The binder covers a face of the Pseudonocardiaceae immunity protein Imm1 where strands display aromatic and polar side chains, bordered by acidic loops. Its first helix makes most of the contacts.

Target: MVALRAWYDPDNDDEPIIVGTTADVDTFLDRLQADRAAMQVPPLMQLSRRDAEGWAVLHIGVNTDRGVLAHTDATGSFVTTNGTATDQPLTYDYMGHVREVPGNAEVPLDDVRRAVHEFVITNGARPTSVEWQPDEV

Starting binder: QRRRRRRISYAIMNEVVYELQKLAVNKKLTKEELIDEALEKFKEFASDDGEDVEDLTKEEVEELLEEFGASDVFEIADEVRNQ

In silico complex, binder last:
């Protein structure tokens, strides 16, 4: 059974919420999308796996009809790319903290949702349904 | 046994751990270097939230990471260094 840790709620940050299904994660994605309308900077959440077999971290940003993903595991860190030339960095809001992403990192929201579902189904593997570029430290 | 009165929110702990995981997989850092990075990140993130961490010690950083269940970041760094 998949048991991922979800971090988003700025009003209750003491414990993660456990996500086991694509339906569970869609609840969070719908919330991010709804919250975007009232925010100056798009929201971003974290979904992570940590168990005896390994670890992986996925950050998920939602910006109206677009979004970004960042995936980190033992093989490295990557962020999505839409294939265009690098532009000015974009800013997302992770629970009140600034998170910058490359200007070409945003992809269509439908692609974000599909990739997040893939991460859940595979229990942490980097999704194959979007394109990735190295996420420089 | 819990005389540690210092409270660090789960969100800040999770952010620090994530930054350490990124550093561990992308750079060949020793445990001591990772602890130094963690200390700087705690001061950066906790200060933004108004938490008092100015007197945080390296020993306290290790304890916080262990309490959060994140001591495995040191194992990650060790494996990367030995590849």
């Amino acid at each position: 059974m998949v048991a991922l840790r979800a971090w988003y709620d700025p009003d209750n940050d003491d414990e993660p919420i456990i996500v086991g299904t694509t339906a569970d994660v869609d609840t969070f994605l719908d919330r991010l999308q709804a919250d975007r309308a009232a925010m100056q900077v798009p929201p971003l959440m974290q979904l992570s796996r940590r168990d005896a077999e390994g670890w992986a971290v996925l950050h998920i940003g939602v910006n109206t009809d677009r979004g970004v993903l960042a995936h980190t595991d033992a093989t490295g860190s990557f962020v999505t790319t839409n294939g265009t030339a690098t532009d000015q960095p974009l800013t997302y809001d992770y629970m009140g903290h600034v998170r910058e992403v490359p200007g070409n990192a945003e992809v269509p929201l439908d692609d974000v949702r599909r990739a997040v579902h893939e991460f859940v189904i595979t229990n942490g593997a980097r999704p194959t349904s979007v394109e990735w570029q190295p996420d420089e430290v | 046994q819990r005389r540690r009165r210092r409270r660090i929110s789960y969100a800040i702990m999770n952010e620090v751990v994530y930054e350490l995981q990124k550093l561990a997989v992308n750079k060949k850092l020793t445990k001591e270097e990772l602890i130094d990075e963690a200390l700087e990140k705690f001061k950066e993130f906790a200060s933004d939230d108004g938490e008092d961490v100015e007197d945080l010690t390296k020993e306290e950083v290790e304890e916080l990471l262990e309490e959060f269940g994140a001591s495995d970041v040191f194992e990650i760094a060790d494996e990367v260094r030995n590849q």

All structures and binding changes here are computed by a model, not measured. Each mutant is compared with the baseline, the best design so far.

## Mutant 1

Problem: Binder Val17 has no steady contact, and Gln21 rests on target Trp55. What does leucine in place of each do?

Solution: Predicted binding is improved, and this becomes the baseline. Both leucines meet target Trp55, and Leu21 also reaches target Thr72. Covering the indole ring with nonpolar side chains probably helps, though neither mutation is tested alone.

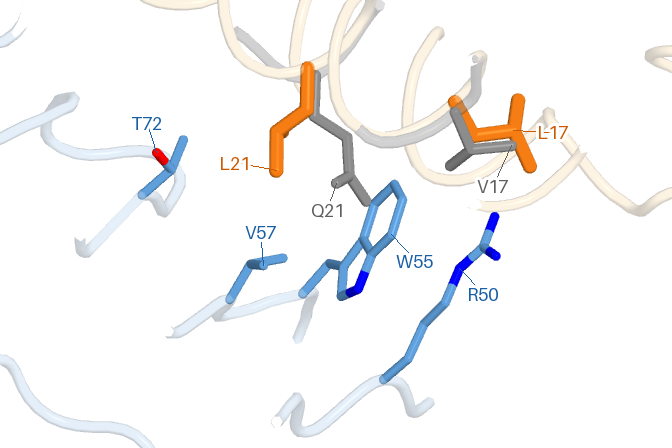
Leucines in place of Val17 and Gln21 near target Trp55 and Thr72, with old side chains gray, new ones orange and target residues blue. These views use one predicted model apiece and draw its polar contacts as dashes; the text counts only contacts that most of the models share.

## Mutant 2

Problem: Binder Tyr18 lies against target Val57, His59 and Thr72, hydrogen-bonding to the last; Ile76 touches target Ala74. What follows from aspartate in place of Tyr18 and leucine in place of Ile76?

Solution: Predicted binding is greatly reduced. Leu76 keeps its neighbour, while Asp18 pairs with target Arg99 but loses target Val57 and Thr72. Partly burying a charge may cost more than the salt bridge repays.

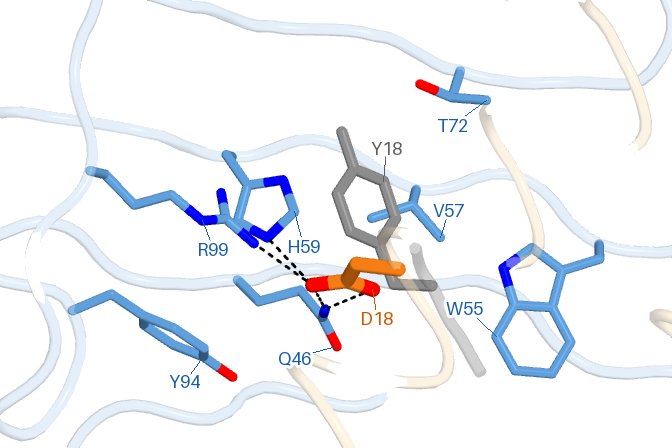
Aspartate in place of Tyr18, near target His59 and Arg99.

## Mutant 3

Problem: Binder Ile12 has no steady partner. What about leucine in place of Ile12, with serine in place of Tyr18, the ring on target Val57, His59 and Thr72?

Solution: The pair improves predicted binding and is carried forward. Ser18 hydrogen-bonds to target Gln46 and fits against target Trp55 and Val57. Leu12 only grazes target His97, to which binder Glu15 gains a hydrogen bond. The smaller serine may let the helix settle better.

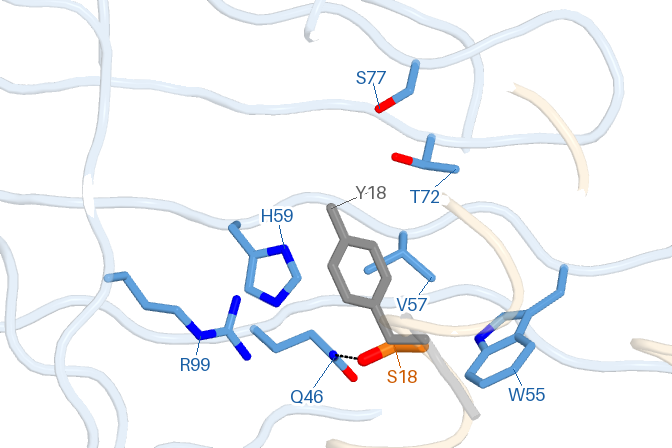
Serine in place of Tyr18, near target Gln46, Trp55 and Val57.

## Mutant 4

Problem: Binder Glu15 touches target Tyr94, hydrogen-bonds to target His97 and forms a salt bridge with target Arg99; Ile76 meets target Ala74. How do serine in place of Glu15 and valine in place of Ile76 fare?

Solution: They sharply reduce predicted binding. Val76 shifts to target Trp55. Ser15 keeps the same neighbours but cannot form the salt bridge, a likely cause.

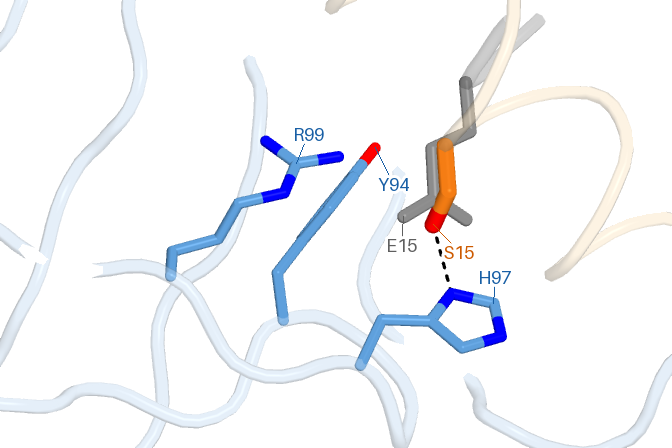
Serine in place of Glu15, near target His97 and Arg99.

## Mutant 5

Problem: Binder Lys22 pairs with target Asp135 and touches target Val137; Asn26 hydrogen-bonds to that aspartate's backbone. What happens with valine in place of Lys22 and tyrosine in place of Asn26?

Solution: Predicted binding is much reduced. No reliable pose emerges, so lost polar bonds to the target's tail are only a plausible explanation.

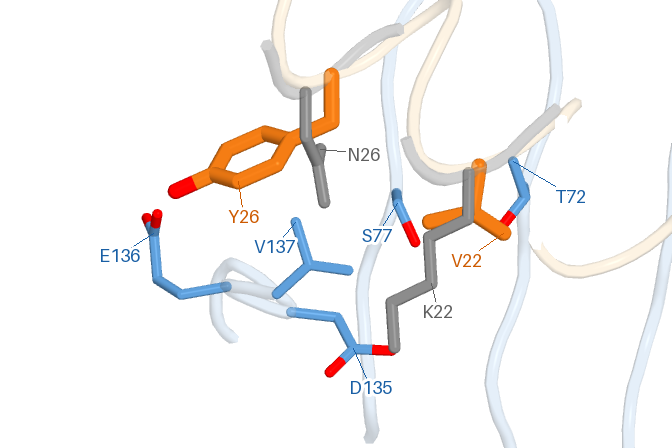
Valine and tyrosine in place of Lys22 and Asn26, overlaid on the baseline pose near target Asp135.

## Mutant 6

Problem: Binder Asn14 rests on target Trp7 and hydrogen-bonds to target Gln46; Val80 grazes target Ala74. What comes of methionine in place of Asn14 and isoleucine in place of Val80?

Solution: Predicted binding is reduced. Ile80 stays marginal. Met14 keeps both neighbours, but its bond to target Gln46 now involves backbone, and binder Ser18 loses its own. The amide may organize this polar network.

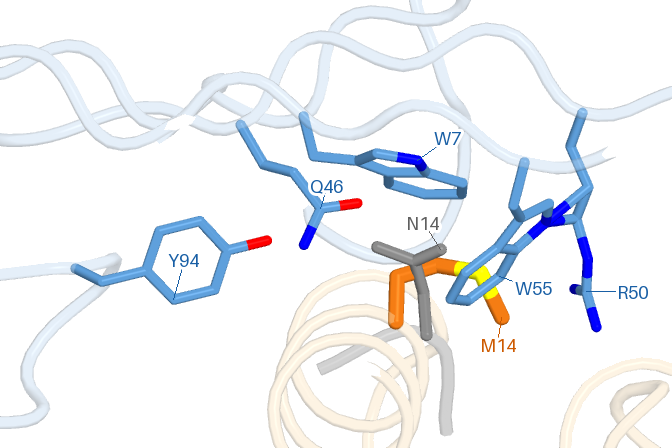
Methionine in place of Asn14, near target Trp7 and Gln46.

## Mutant 7

Problem: Binder Ser18 and Asp49 hydrogen-bond to target Gln46 and His97, respectively. What do aspartate in place of Ser18 and tyrosine in place of Asp49 do?

Solution: A large reduction in predicted binding follows. Asp18 only skims the serine's partners, and Tyr49 moves to target Asp13 and Met95. Both hydrogen bonds disappear, and position 18 again seems unsuited to an acid.

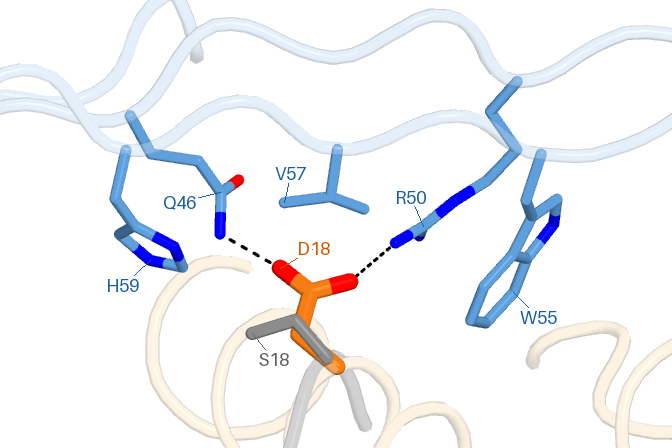
Aspartate in place of Ser18, near target Gln46 and Trp55.

## Mutant 8

Problem: Binder Ser18 sits among target Gln46, Trp55 and Val57, and Val25 against target Ala74 and Gly76. How about methionine in place of Ser18 and lysine in place of Val25?

Solution: Predicted binding is strongly reduced, and the pose is uncertain. Methionine forfeits the hydroxyl and lysine brings charge to a nonpolar contact; either could be responsible.

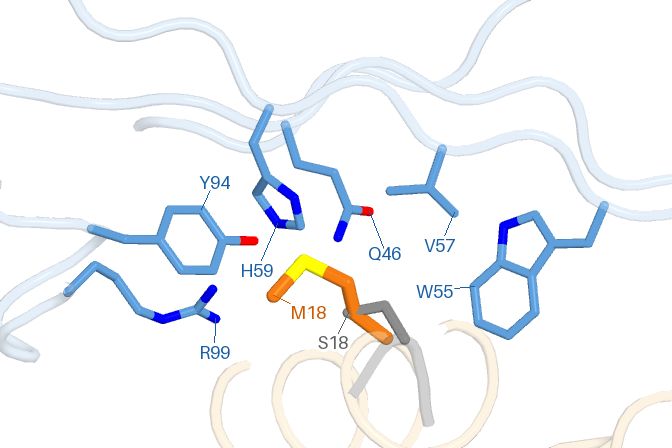
Methionine in place of Ser18, overlaid on the baseline pose near target Gln46 and Val57.

## Mutant 9

Problem: Binder Tyr10 and Ala11 both touch target Trp7 and share backbone hydrogen bonds with target Asp13. What results from arginine in place of Tyr10 and asparagine in place of Ala11?

Solution: Predicted binding is essentially unchanged, so the baseline stays. Those contacts survive, Arg10 pairs with the target's Glu15, and Asn11 hydrogen-bonds to target Tyr94. The new bonds may merely repay the cost of displacing water.

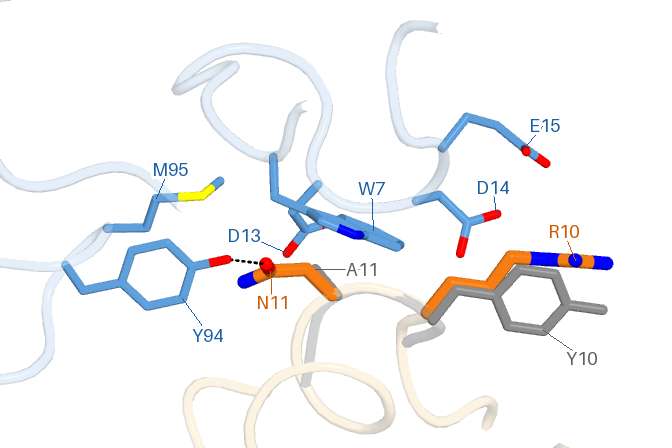
Arginine and asparagine in place of Tyr10 and Ala11, near target Trp7, Glu15 and Tyr94.

## Mutant 10

Problem: Binder Leu17 leans on target Trp55, and Ile76 on target Ala74. What is the effect of isoleucine in place of Leu17 and lysine in place of Ile76?

Solution: Together they greatly reduce predicted binding. Ile17 leaves the tryptophan for target Arg50, and Lys76 hardly reaches the alanine. Side-chain shape may matter here as well as nonpolar character.

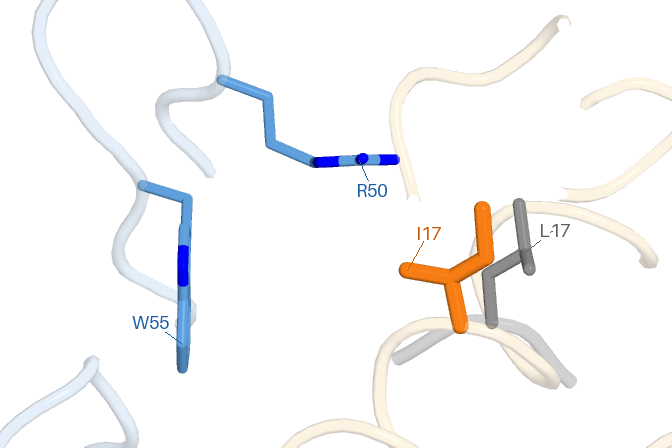
Isoleucine in place of Leu17, near target Arg50 and Trp55.

## Mutant 11

Problem: Binder Tyr10 contacts target Trp7, Asp13 and Asp14; Leu23 has no steady target contact. What about arginine in place of Tyr10 and proline in place of Leu23?

Solution: Predicted binding is severely reduced, with no dependable pose. Since mutant 9 tolerates this arginine, proline disrupting the first helix is the likelier cause.

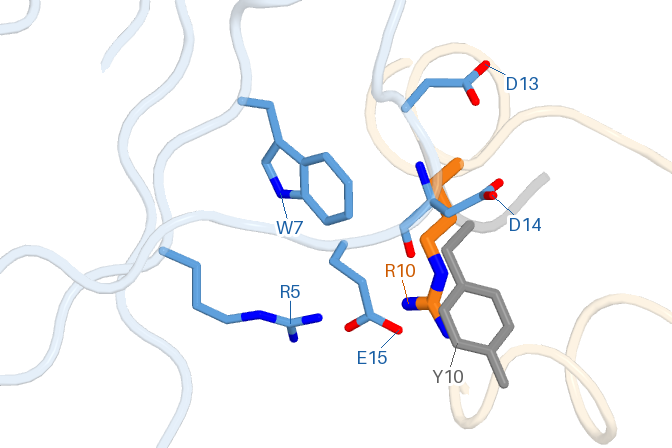
Arginine in place of Tyr10, near target Trp7 and Asp14.

## Mutant 12

Problem: Binder Glu15 and Lys22 form salt bridges with target Arg99 and Asp135, respectively. How do arginine in place of Glu15 and alanine in place of Lys22 fare?

Solution: They reduce predicted binding steeply, and the model cannot place the binder with confidence. Presumably both bridges go, and Arg15 may repel target Arg99.

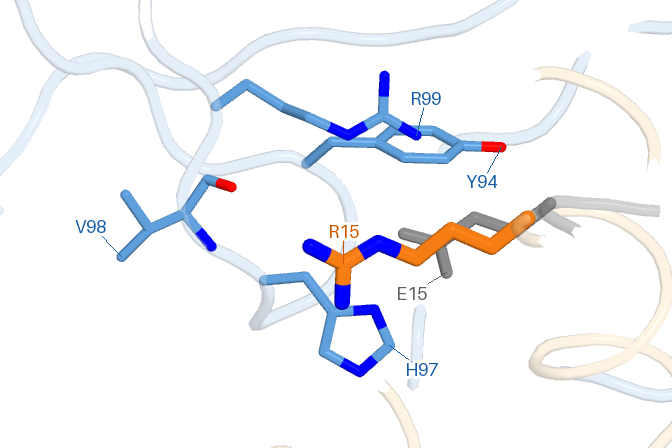
Arginine in place of Glu15, overlaid on the baseline pose near target Arg99.

## Mutant 13

Problem: Binder Asn14 hydrogen-bonds to target Gln46, and Asp49 to target His97. What follows from aspartate in place of Asn14 and serine in place of Asp49?

Solution: Predicted binding is greatly reduced. Asp14 bonds to target Arg5 and Trp7 instead, while Ser49 has no steady partner. The new bonds apparently cannot replace the old network.

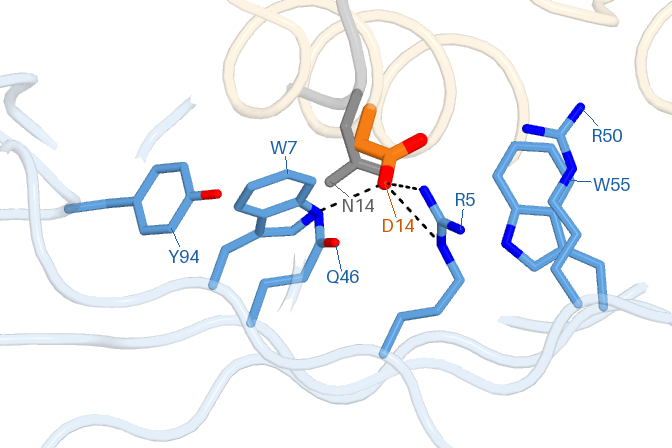
Aspartate in place of Asn14, near target Arg5, Trp7 and Gln46.

## Mutant 14

Problem: Binder Glu15 bonds to target His97 and Arg99; Leu21 covers target Trp55 and Thr72. What do histidine in place of Glu15 and valine in place of Leu21 do?

Solution: The reduction in predicted binding is large, and the pose unresolved. Histidine lacks the negative charge, and valine may be too short for the leucine's contacts.

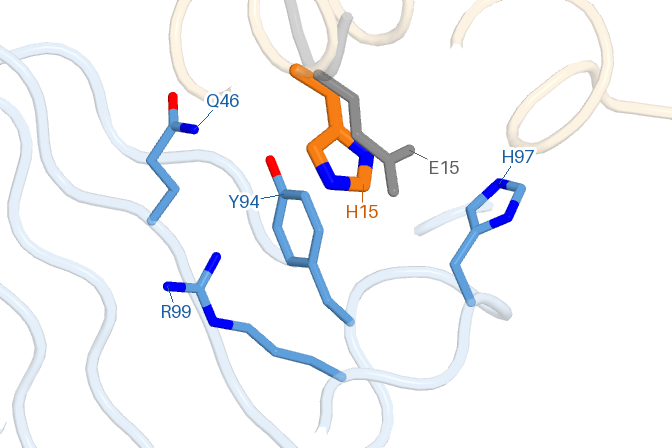
Histidine in place of Glu15, near target His97 and Arg99.

## Mutant 15

Problem: Binder Tyr10 and Asn14 touch target Trp7, with Asn14 also bonding to target Gln46. What happens with lysine in place of Tyr10 and alanine in place of Asn14?

Solution: Predicted binding is reduced. Both still touch the tryptophan, and Lys10 pairs with the target's Glu15. As in mutant 6, binder Ser18 loses its bond to target Gln46, suggesting that the missing amide matters.

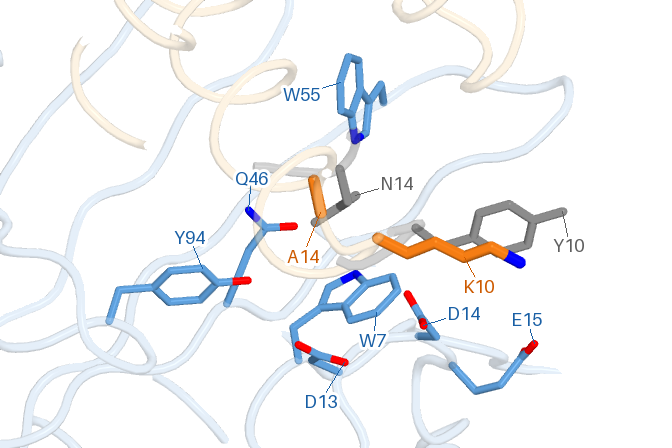
Lysine and alanine in place of Tyr10 and Asn14, near target Trp7, Glu15 and Gln46.

## Mutant 16

Problem: Binder Ser9, in a loop, touches target Asp13; Ile76, in the fourth helix, touches target Ala74. What comes of glycine in place of Ser9 and proline in place of Ile76?

Solution: This sharply reduces predicted binding. Gly9 only brushes target Asp14, Pro76 has no steady contact, and binder Leu17 and Ser18 leave target Trp55. Proline may distort its helix, while glycine may loosen the loop.

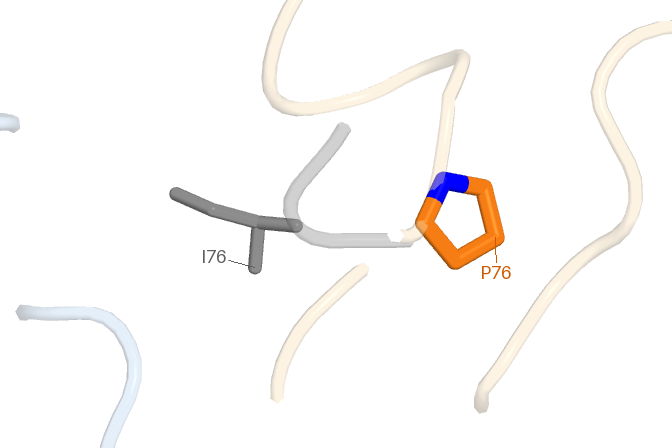
Proline in place of Ile76, with the baseline binder overlaid on the new pose.

## Mutant 17

Problem: Binder Ala11 sits against target Trp7 and Asp13, and Leu21 against target Trp55 and Thr72. How about phenylalanine in place of Ala11 and methionine in place of Leu21?

Solution: Predicted binding is reduced. Phe11 adds target Tyr94, Met95 and His97, and Met21 adds target Asp73, while binder Ser9 loses target Asp13. These contacts do not readily explain the result.

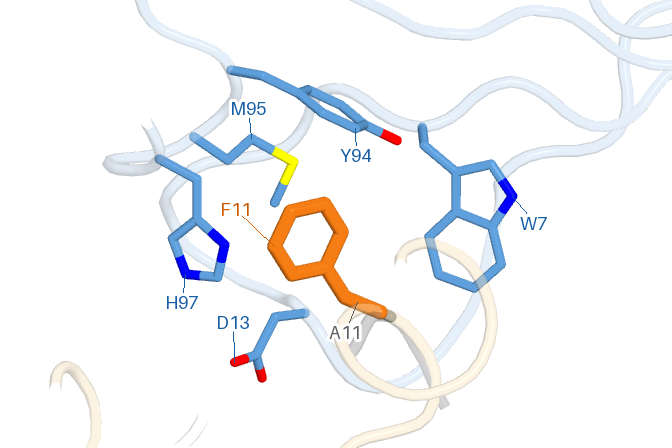
Phenylalanine in place of Ala11, near target Trp7, Tyr94 and Met95.

## Mutant 18

Problem: Binder Lys22 pairs with target Asp135, and Val25 rests on target Ala74 and Gly76. What results from methionine in place of Lys22 and alanine in place of Val25?

Solution: Predicted binding is heavily reduced, leaving no trustworthy pose. The lost charge and smaller nonpolar side chain could both contribute.

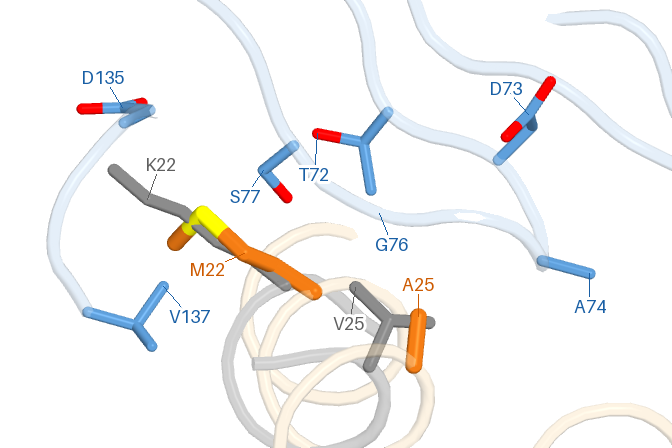
Methionine and alanine in place of Lys22 and Val25, near target Ala74, Gly76 and Asp135.

## What the target wants

Mutant 3 is the best design, with predicted binding greatly improved over the start. It carries leucine in place of Ile12, Val17 and Gln21, and serine in place of Tyr18.

Final binder: QRRRRRRISYALMNEVLSELLKLAVNKKLTKEELIDEALEKFKEFASDDGEDVEDLTKEEVEELLEEFGASDVFEIADEVRNQ

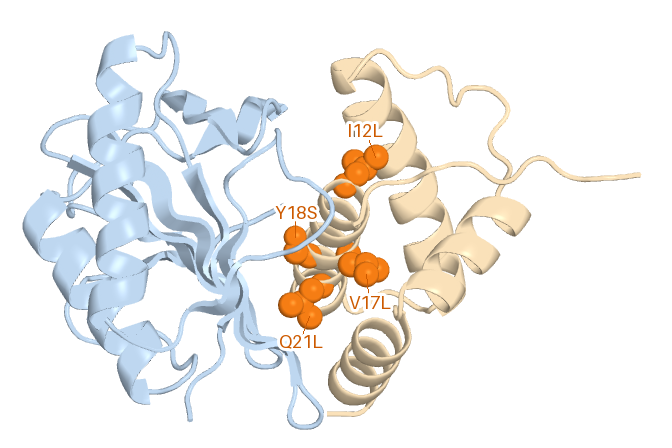
The final complex, with the target pale blue, the binder pale orange and mutated side chains as orange spheres.

Because mutations come in pairs, single-position preferences are inferences. The predictions favor an intact first helix with leucines at 17 and 21 against target Trp55, and asparagine at 14 and a small, neutral serine at 18 bonding to target Gln46. They favor glutamate at 15 facing target Arg99 and lysine at 22 facing target Asp135. Nonpolar binder Val25 and Ile76 lend support beside target Ala74, as does binder Asp49 at target His97. Binder positions 10 and 11 tolerate some polar replacements.

The predictions discourage helical prolines, aspartate at binder positions 14 or 18, giving up either salt bridge, and adding bulk merely to gain contacts.